# Shaping a minibinder against an archaeal 4VR domain

The surface covered by the binder ran from a helical face, across a neighboring strand, to the C-terminal tail of the target, a 4-vinyl reductase (4VR) domain-containing protein from a Euryarchaeota archaeon. All structures here were computer models, and every effect on binding was predicted from them rather than measured.

Target sequence: MRHVEISQDEIRSICELYESVMANASYGLFFREGSIIGNGIAQEAIKDKKNYFEICKKRMIEKKWVEDVKFEIGSHTIRTKGSIEVGKSEVHTCHRIRGMLCKMFEIYLGKKVHCREIECESTGAPNCVFKLETTGVWD

Starting binder, 76 residues: MSEVIEYLVNELLRLSKSGASKDEIKAVLKALKEYAENNGFKFLMEYMPGDYYDIVYVFVVGKFFLYALEVKVKKN

Folding the sequences together gives this model.
């Protein structure tokens, strides 16, 4: 399987291109991109369910999506440091990471979940913090 | 050009702007999804909960049109 390297600055420029065409709707596409990537990782990880979140963490760090991630299962909270999507902003920026994490939990739990980024390094927080909702607020 | 898609998109935006209920917005989204899929168009929707309102990102794509929307939904 071939892989390519894309820099953080290149990712930012690509995001700006999408935003220039679709404005804030682009964030939904970034989320779906993250969901696709997260599904690939989750399908590998579910084969060894006792190590599921360790495998997810390893793959996210290995692929350099984040520098670190901590899955706090009991509180439905995920913390990341050094997300590739971090950049100085007045708004939360980690839409692809949110999509990855949401999909990983959806596969693990076997049911639809929703995800918010409640704190973001882009806005000055020390980490990105993601919160999961396991009930169908939209359903 | 699909006049039905355009009508439903405009209705969705009108309901969002007027602060319509989540159920009213869901009804239009359901109609939009069903019509799009029955006519071979792509429909994508991603939900994001928020503090003061929720957001639904909606995409409807046909051969001659693309709608990409950020739809704000007031919380229950």

The binder's first strand lay along target F31, R32, R98 and H114–R116. Its other strands covered the target helix at M22–L29, and its second helix met the tail at V137 and W138. Each round was compared with the baseline, the best design up to that point.

## Round 1: Y47->I

Binder Y47, in the first strand, packed against target H114, V137 and W138. Replacing it with isoleucine increased predicted affinity, and the mutation was kept.

I47 still touched H114 and W138 and added a backbone hydrogen bond to H114, while binder D54 gained a hydrogen bond to W138. The smaller, strand-favoring side chain may have let the backbone settle closer.

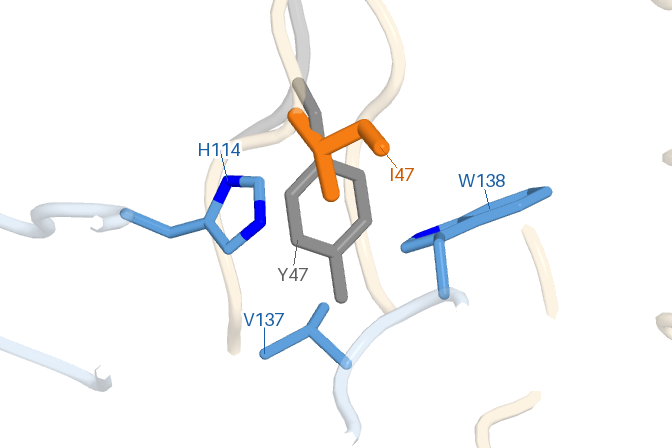
Y47->I beside target H114, V137 and W138, with the old side chain gray, the new one orange and target residues blue. Throughout, dashed lines are the polar contacts of just the one model drawn; the text goes by what most predictions agree on, which may be fewer bonds.

## Round 2: L44->M/M48->K/A68->M

In the first strand, binder L44 rested on target R32, and M48 on R98 and R116. A68, in the third strand, grazed target M22 and A25. Predicted affinity decreased sharply, and the baseline stood.

No reliable pose emerged. Lysine near two arginines could have been repelled, or methionine at 68 crowded, but neither was tested alone.

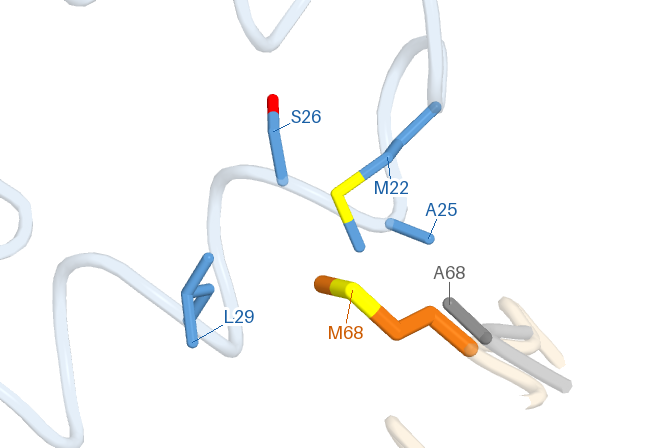
A68->M, laid onto the baseline pose, near target M22, A25, S26 and L29.

## Round 3: M48->D/F59->Y

Binder M48 lay against target R98 and R116, while F59, in the second strand, packed on target M22, G28, L29 and R32. The pair raised predicted affinity and entered the baseline.

D48 formed a salt bridge with R98, and Y59 hydrogen-bonded to the target backbone at A25, G28 and L29. Either could have helped: aspartate complemented a positive patch, and tyrosine added a hydroxyl while preserving the ring.

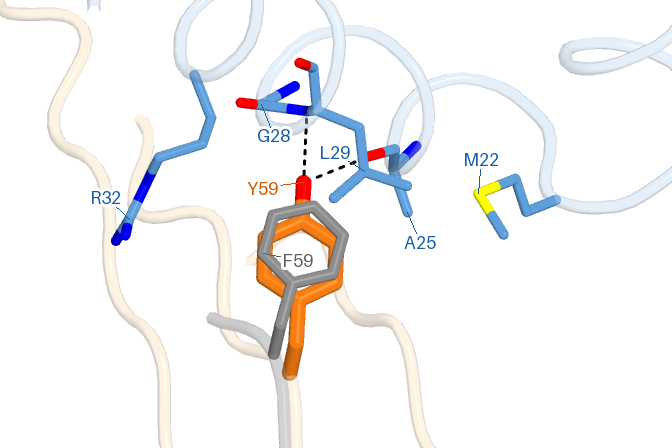
F59->Y among target M22, A25, G28, L29 and R32.

## Round 4: E46->Q/Y59->M/E70->V

Binder E46, in the first strand, packed on target F31 and formed a salt bridge with R32. Y59 bonded to the target helix backbone, and third-strand E70 to target N24. A large decrease in predicted affinity ruled this variant out.

Q46 traded its salt bridge for a hydrogen bond to target R98, M59 made only glancing contact, and V70 packed without hydrogen bonding. The combined loss of polar anchors probably explained the decline.

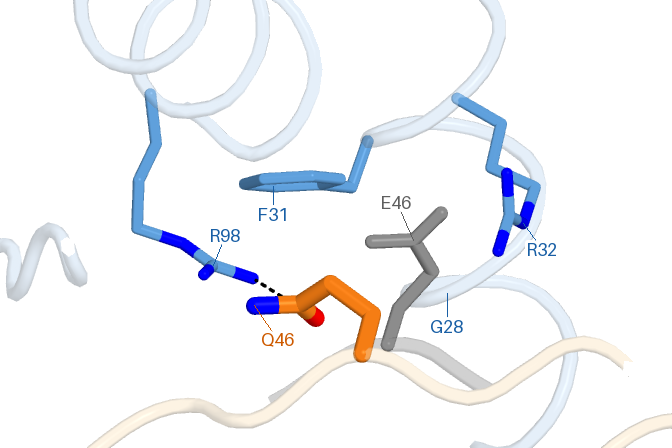
E46->Q near target G28, F31, R32 and R98.

## Round 5: L8->Y

Binder L8, in the first helix, had no lasting contact with the target. Predicted affinity was essentially unchanged, so leucine stayed. Tyrosine likewise remained outside the interface.

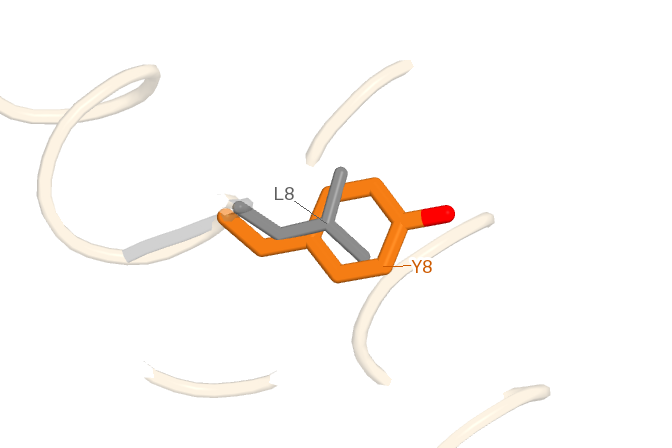
L8->Y, with no target residue close enough to draw.

## Round 6: Y59->W

Binder Y59 packed on target G28 and L29 and hydrogen-bonded to the helix backbone. With tryptophan, predicted affinity fell steeply, and Y59 was retained.

W59 kept the packing but lost the hydrogen bonds, and binder K75 lost its salt bridge to target E133. This single mutation suggested that the site suited tyrosine's size and hydroxyl, and that a larger ring was no substitute.

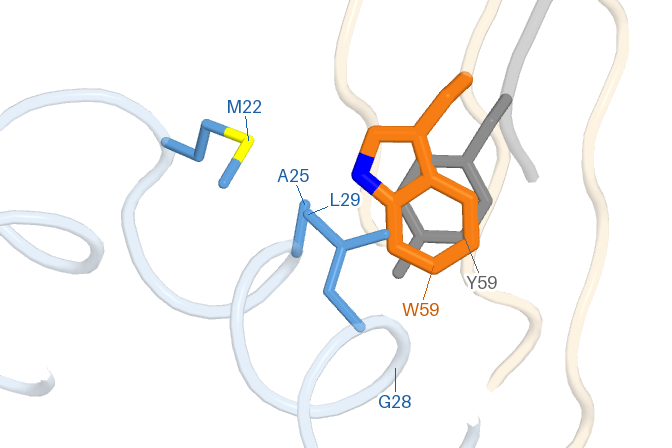
Y59->W beside target M22, A25, G28 and L29.

## Round 7: Y59->H/A68->L/E70->Q

All three binder positions faced the target helix: Y59 bonded to its backbone, A68 touched M22, and E70 bonded to N24. The result was a large decrease in predicted affinity, leaving the baseline in place.

H59 bonded to target R32 instead of the backbone, L68 still touched M22, and Q70 lost the N24 hydrogen bond. Histidine may have been too short to replace tyrosine, though its share of the loss was unknown.

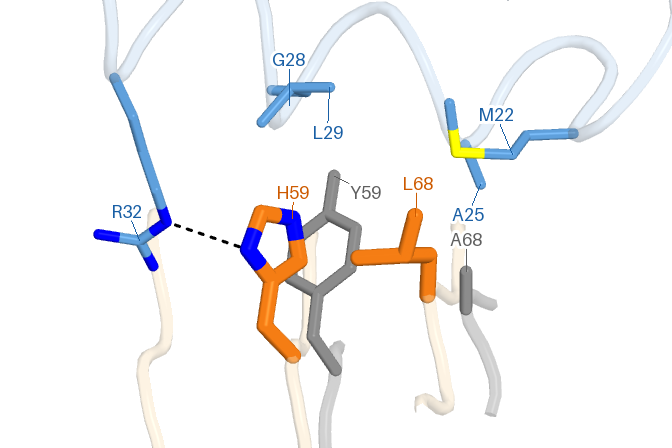
Y59->H/A68->L near target M22, A25, G28, L29 and R32.

## Round 8: I47->E/V56->L/K75->R

Binder I47 packed on target H114 and W138, with its backbone now bonded to R98. Second-strand V56 touched target W138, and K75, in the terminal loop, paired with target E133. Predicted affinity increased, and all three were carried forward.

E47 kept the R98 bond, packed on target G136 and V137, and hydrogen-bonded to the V137 backbone. Binder L56, K26 and D54 also packed on V137, while R75 preserved the salt bridge. The gain plausibly came from this collective grip on the tail.

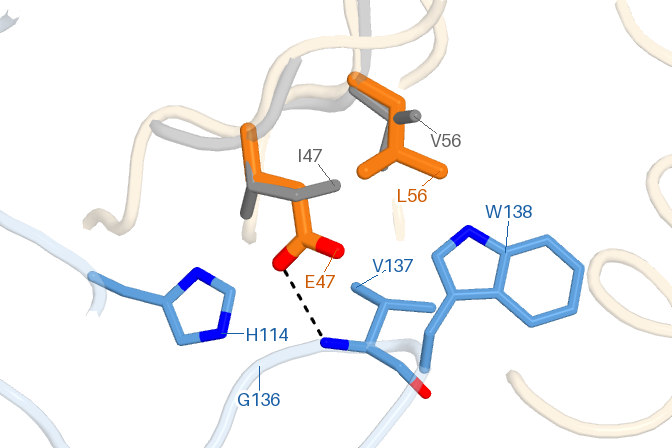
I47->E/V56->L beside target H114, G136, V137 and W138.

## Round 9: G50->K/D51->E

In the loop after the binder's first strand, G50 brushed target R116 and D51 formed a salt bridge with it. Predicted affinity dropped greatly, and the variant was set aside.

Its pose could not be modelled with confidence. Losing glycine's flexibility may have strained the loop, but there were no dependable contacts to support that idea.

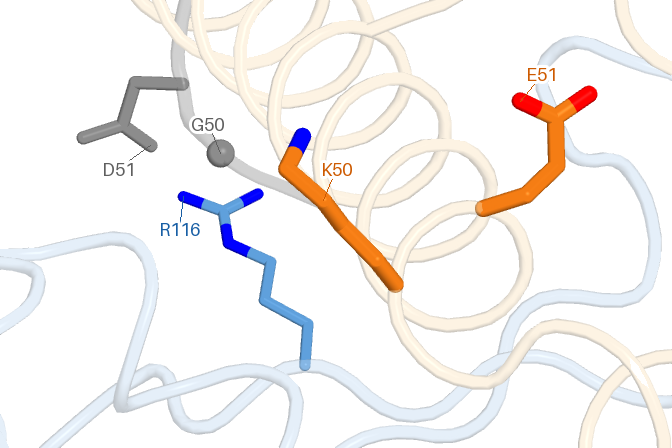
G50->K/D51->E, laid onto the baseline pose, near target R116.

## Round 10: E47->P

Binder E47 held target G136 and V137 and made a backbone bond to R98. Proline lowered predicted affinity, so glutamate remained.

P47 packed on target H114 and W138 but made neither of glutamate's hydrogen bonds. Binder K26 and D54 also stopped packing on V137, suggesting a looser hold on the tail.

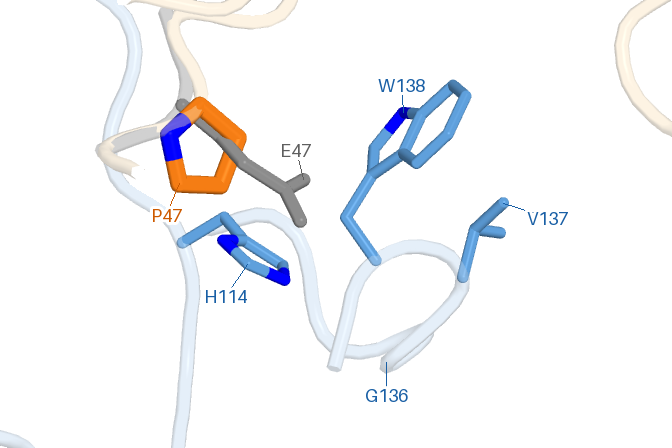
E47->P near target H114, G136, V137 and W138.

## Round 11: A68->V/E70->H/R75->Y

Binder A68 touched target M22, E70 bonded to N24, and R75 paired with E133. The baseline survived, as predicted affinity decreased markedly.

No trustworthy pose was found. Two charged contact residues were removed and a small one enlarged, so the cause could not be singled out.

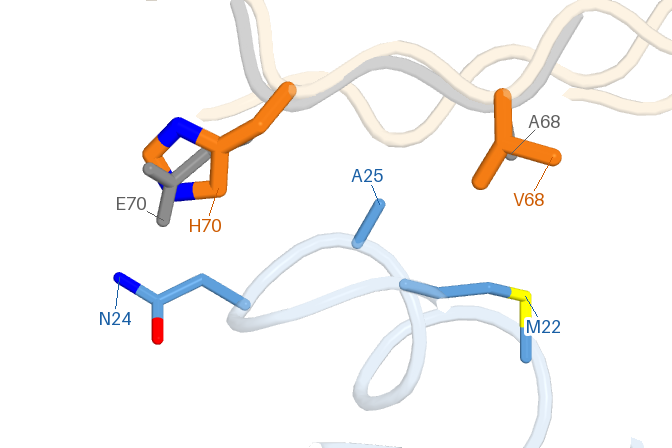
A68->V/E70->H near target M22, N24 and A25.

## Round 12: G50->K/D51->E/L69->F

Binder G50 and D51 sat by target R116, with D51 forming a salt bridge, while third-strand L69 only grazed target A25. This combination increased predicted affinity and became the baseline.

K50 lightly touched target H92 and R116, E51 no longer bridged to R116, and F69 still only grazed A25. Binder E46 gained packing on target G28, but the contacts did not explain the improvement. Only L69->F distinguished this variant from round 9, so it appeared to matter in this combination, perhaps through the binder's own packing.

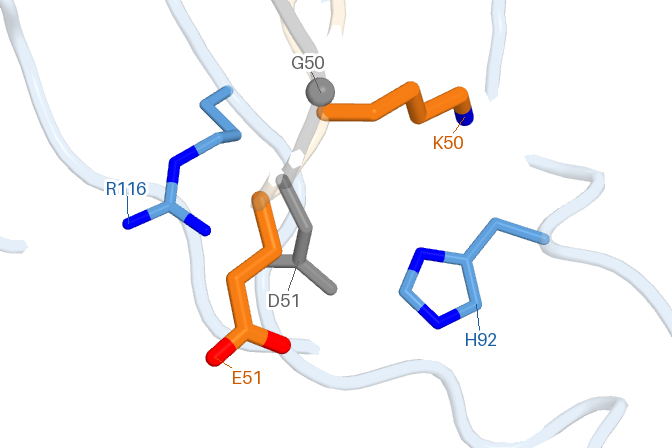
G50->K/D51->E near target H92 and R116.

## Round 13: S2->R

Binder S2, at the start of the first helix, made no steady target contact. Arginine left predicted affinity about level and was not adopted. It, too, found no partner on the target.

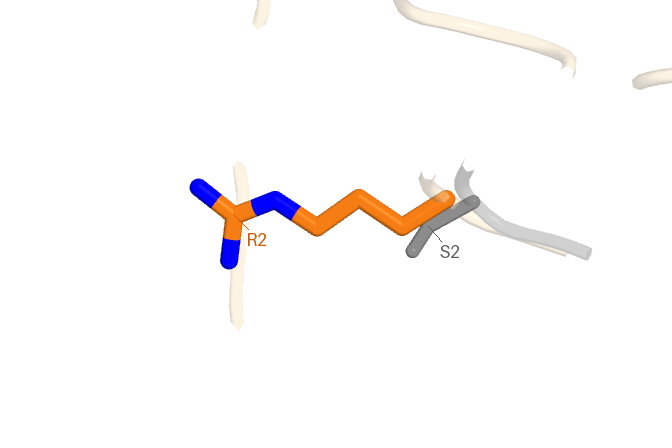
S2->R, with no target residue within drawing range.

## Round 14: E46->M

Binder E46 packed on target G28 and F31 and formed a salt bridge with R32. Predicted affinity decreased with methionine, and the mutation was dropped.

M46 touched all three residues but could not pair with arginine's charge. Neighboring binder E47 also lost its hydrogen bond to target V137. Hydrophobic packing apparently did not make up for these losses.

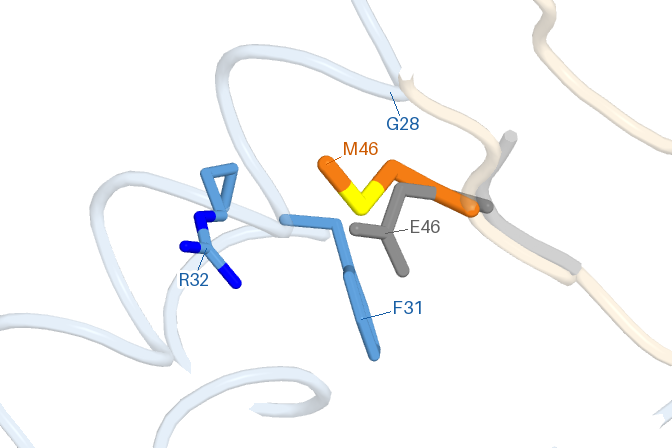
E46->M beside target G28, F31 and R32.

## Round 15: E47->Q/E70->N

Binder E47 engaged target R98, G136 and V137, while E70 bonded to target N24. These mutations reduced predicted affinity and were not kept.

Q47 preserved both hydrogen bonds but packed on target W138, and binder K26 and L56 lost their packing on V137. The shorter N70 scarcely reached N24. Either change could have been responsible.

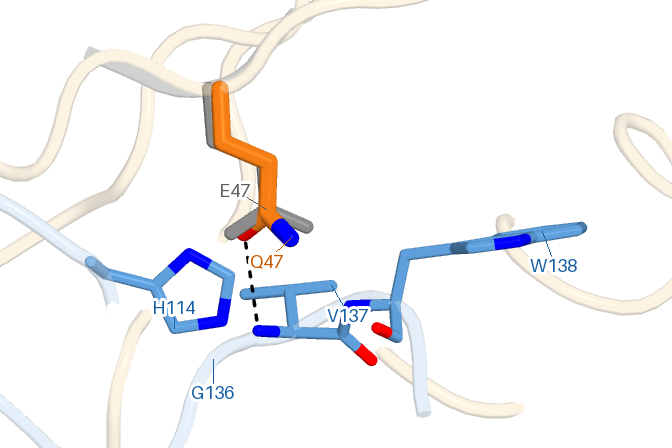
E47->Q near target H114, G136, V137 and W138.

## Round 16: E47->P/F64->Y

Binder E47 contacted the target tail and R98, whereas F64, in a loop, had no steady target contact. A decrease in predicted affinity left the baseline unchanged.

Y64 stayed clear of the target. P47 retained the R98 backbone bond this time, but its bond to V137 was gone, as was packing on V137 by binder K26, D54 and L56. Together with round 10, this pointed to the tail contacts as proline's likely cost.

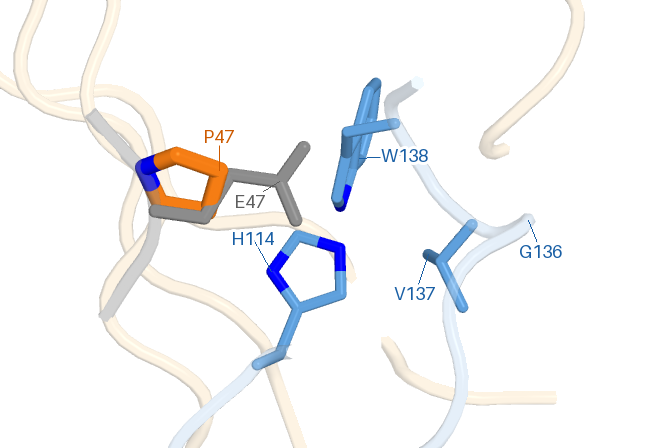
E47->P beside target H114, G136, V137 and W138.

## The final design

The round 12 design was the best overall, with a confidently modelled interface and a large increase in predicted affinity over the start. It carried Y47->E/M48->D/G50->K/D51->E/V56->L/F59->Y/L69->F/K75->R.

Final sequence: MSEVIEYLVNELLRLSKSGASKDEIKAVLKALKEYAENNGFKFLMEEDPKEYYDILYVYVVGKFFLYAFEVKVKRN

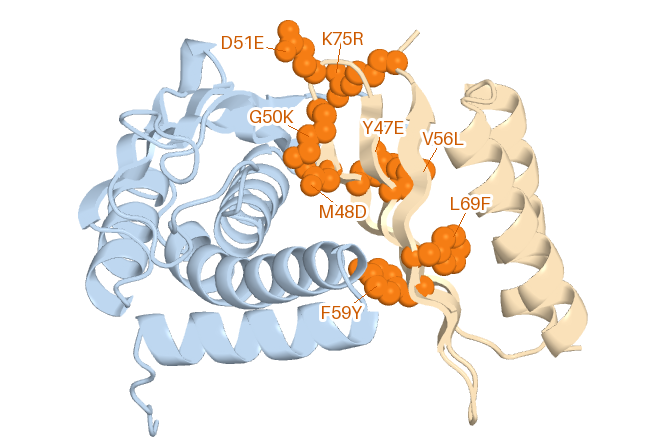
The whole final complex, with the target pale blue, the binder pale orange and side chains that differed from the start as orange spheres.

## What this target wanted from a binder

The predictions favored an acidic first strand, with binder E46 paired with target R32, D48 with R98, and E47 bonded to the V137 backbone. Binder K22, K26, D54 and L56 packed around target V137, while L29 and M45 offered hydrophobic side chains to W138.

Along the target helix, the clearest preference was for tyrosine at binder position 59, combining ring packing with hydrogen bonds to the backbone. The favored designs also kept Y57 against that helix, a small A68 by target M22, E70 bonded to N24, and a positive residue at 75 for E133. Evidence for 68, 70 and 75 came only from combined mutations.

The predictions argued against removing the charge at binder position 46, placing proline at 47, replacing Y59, or introducing K50 and E51 without F69. Mutations at 2 and 8, away from the interface, offered no predicted benefit.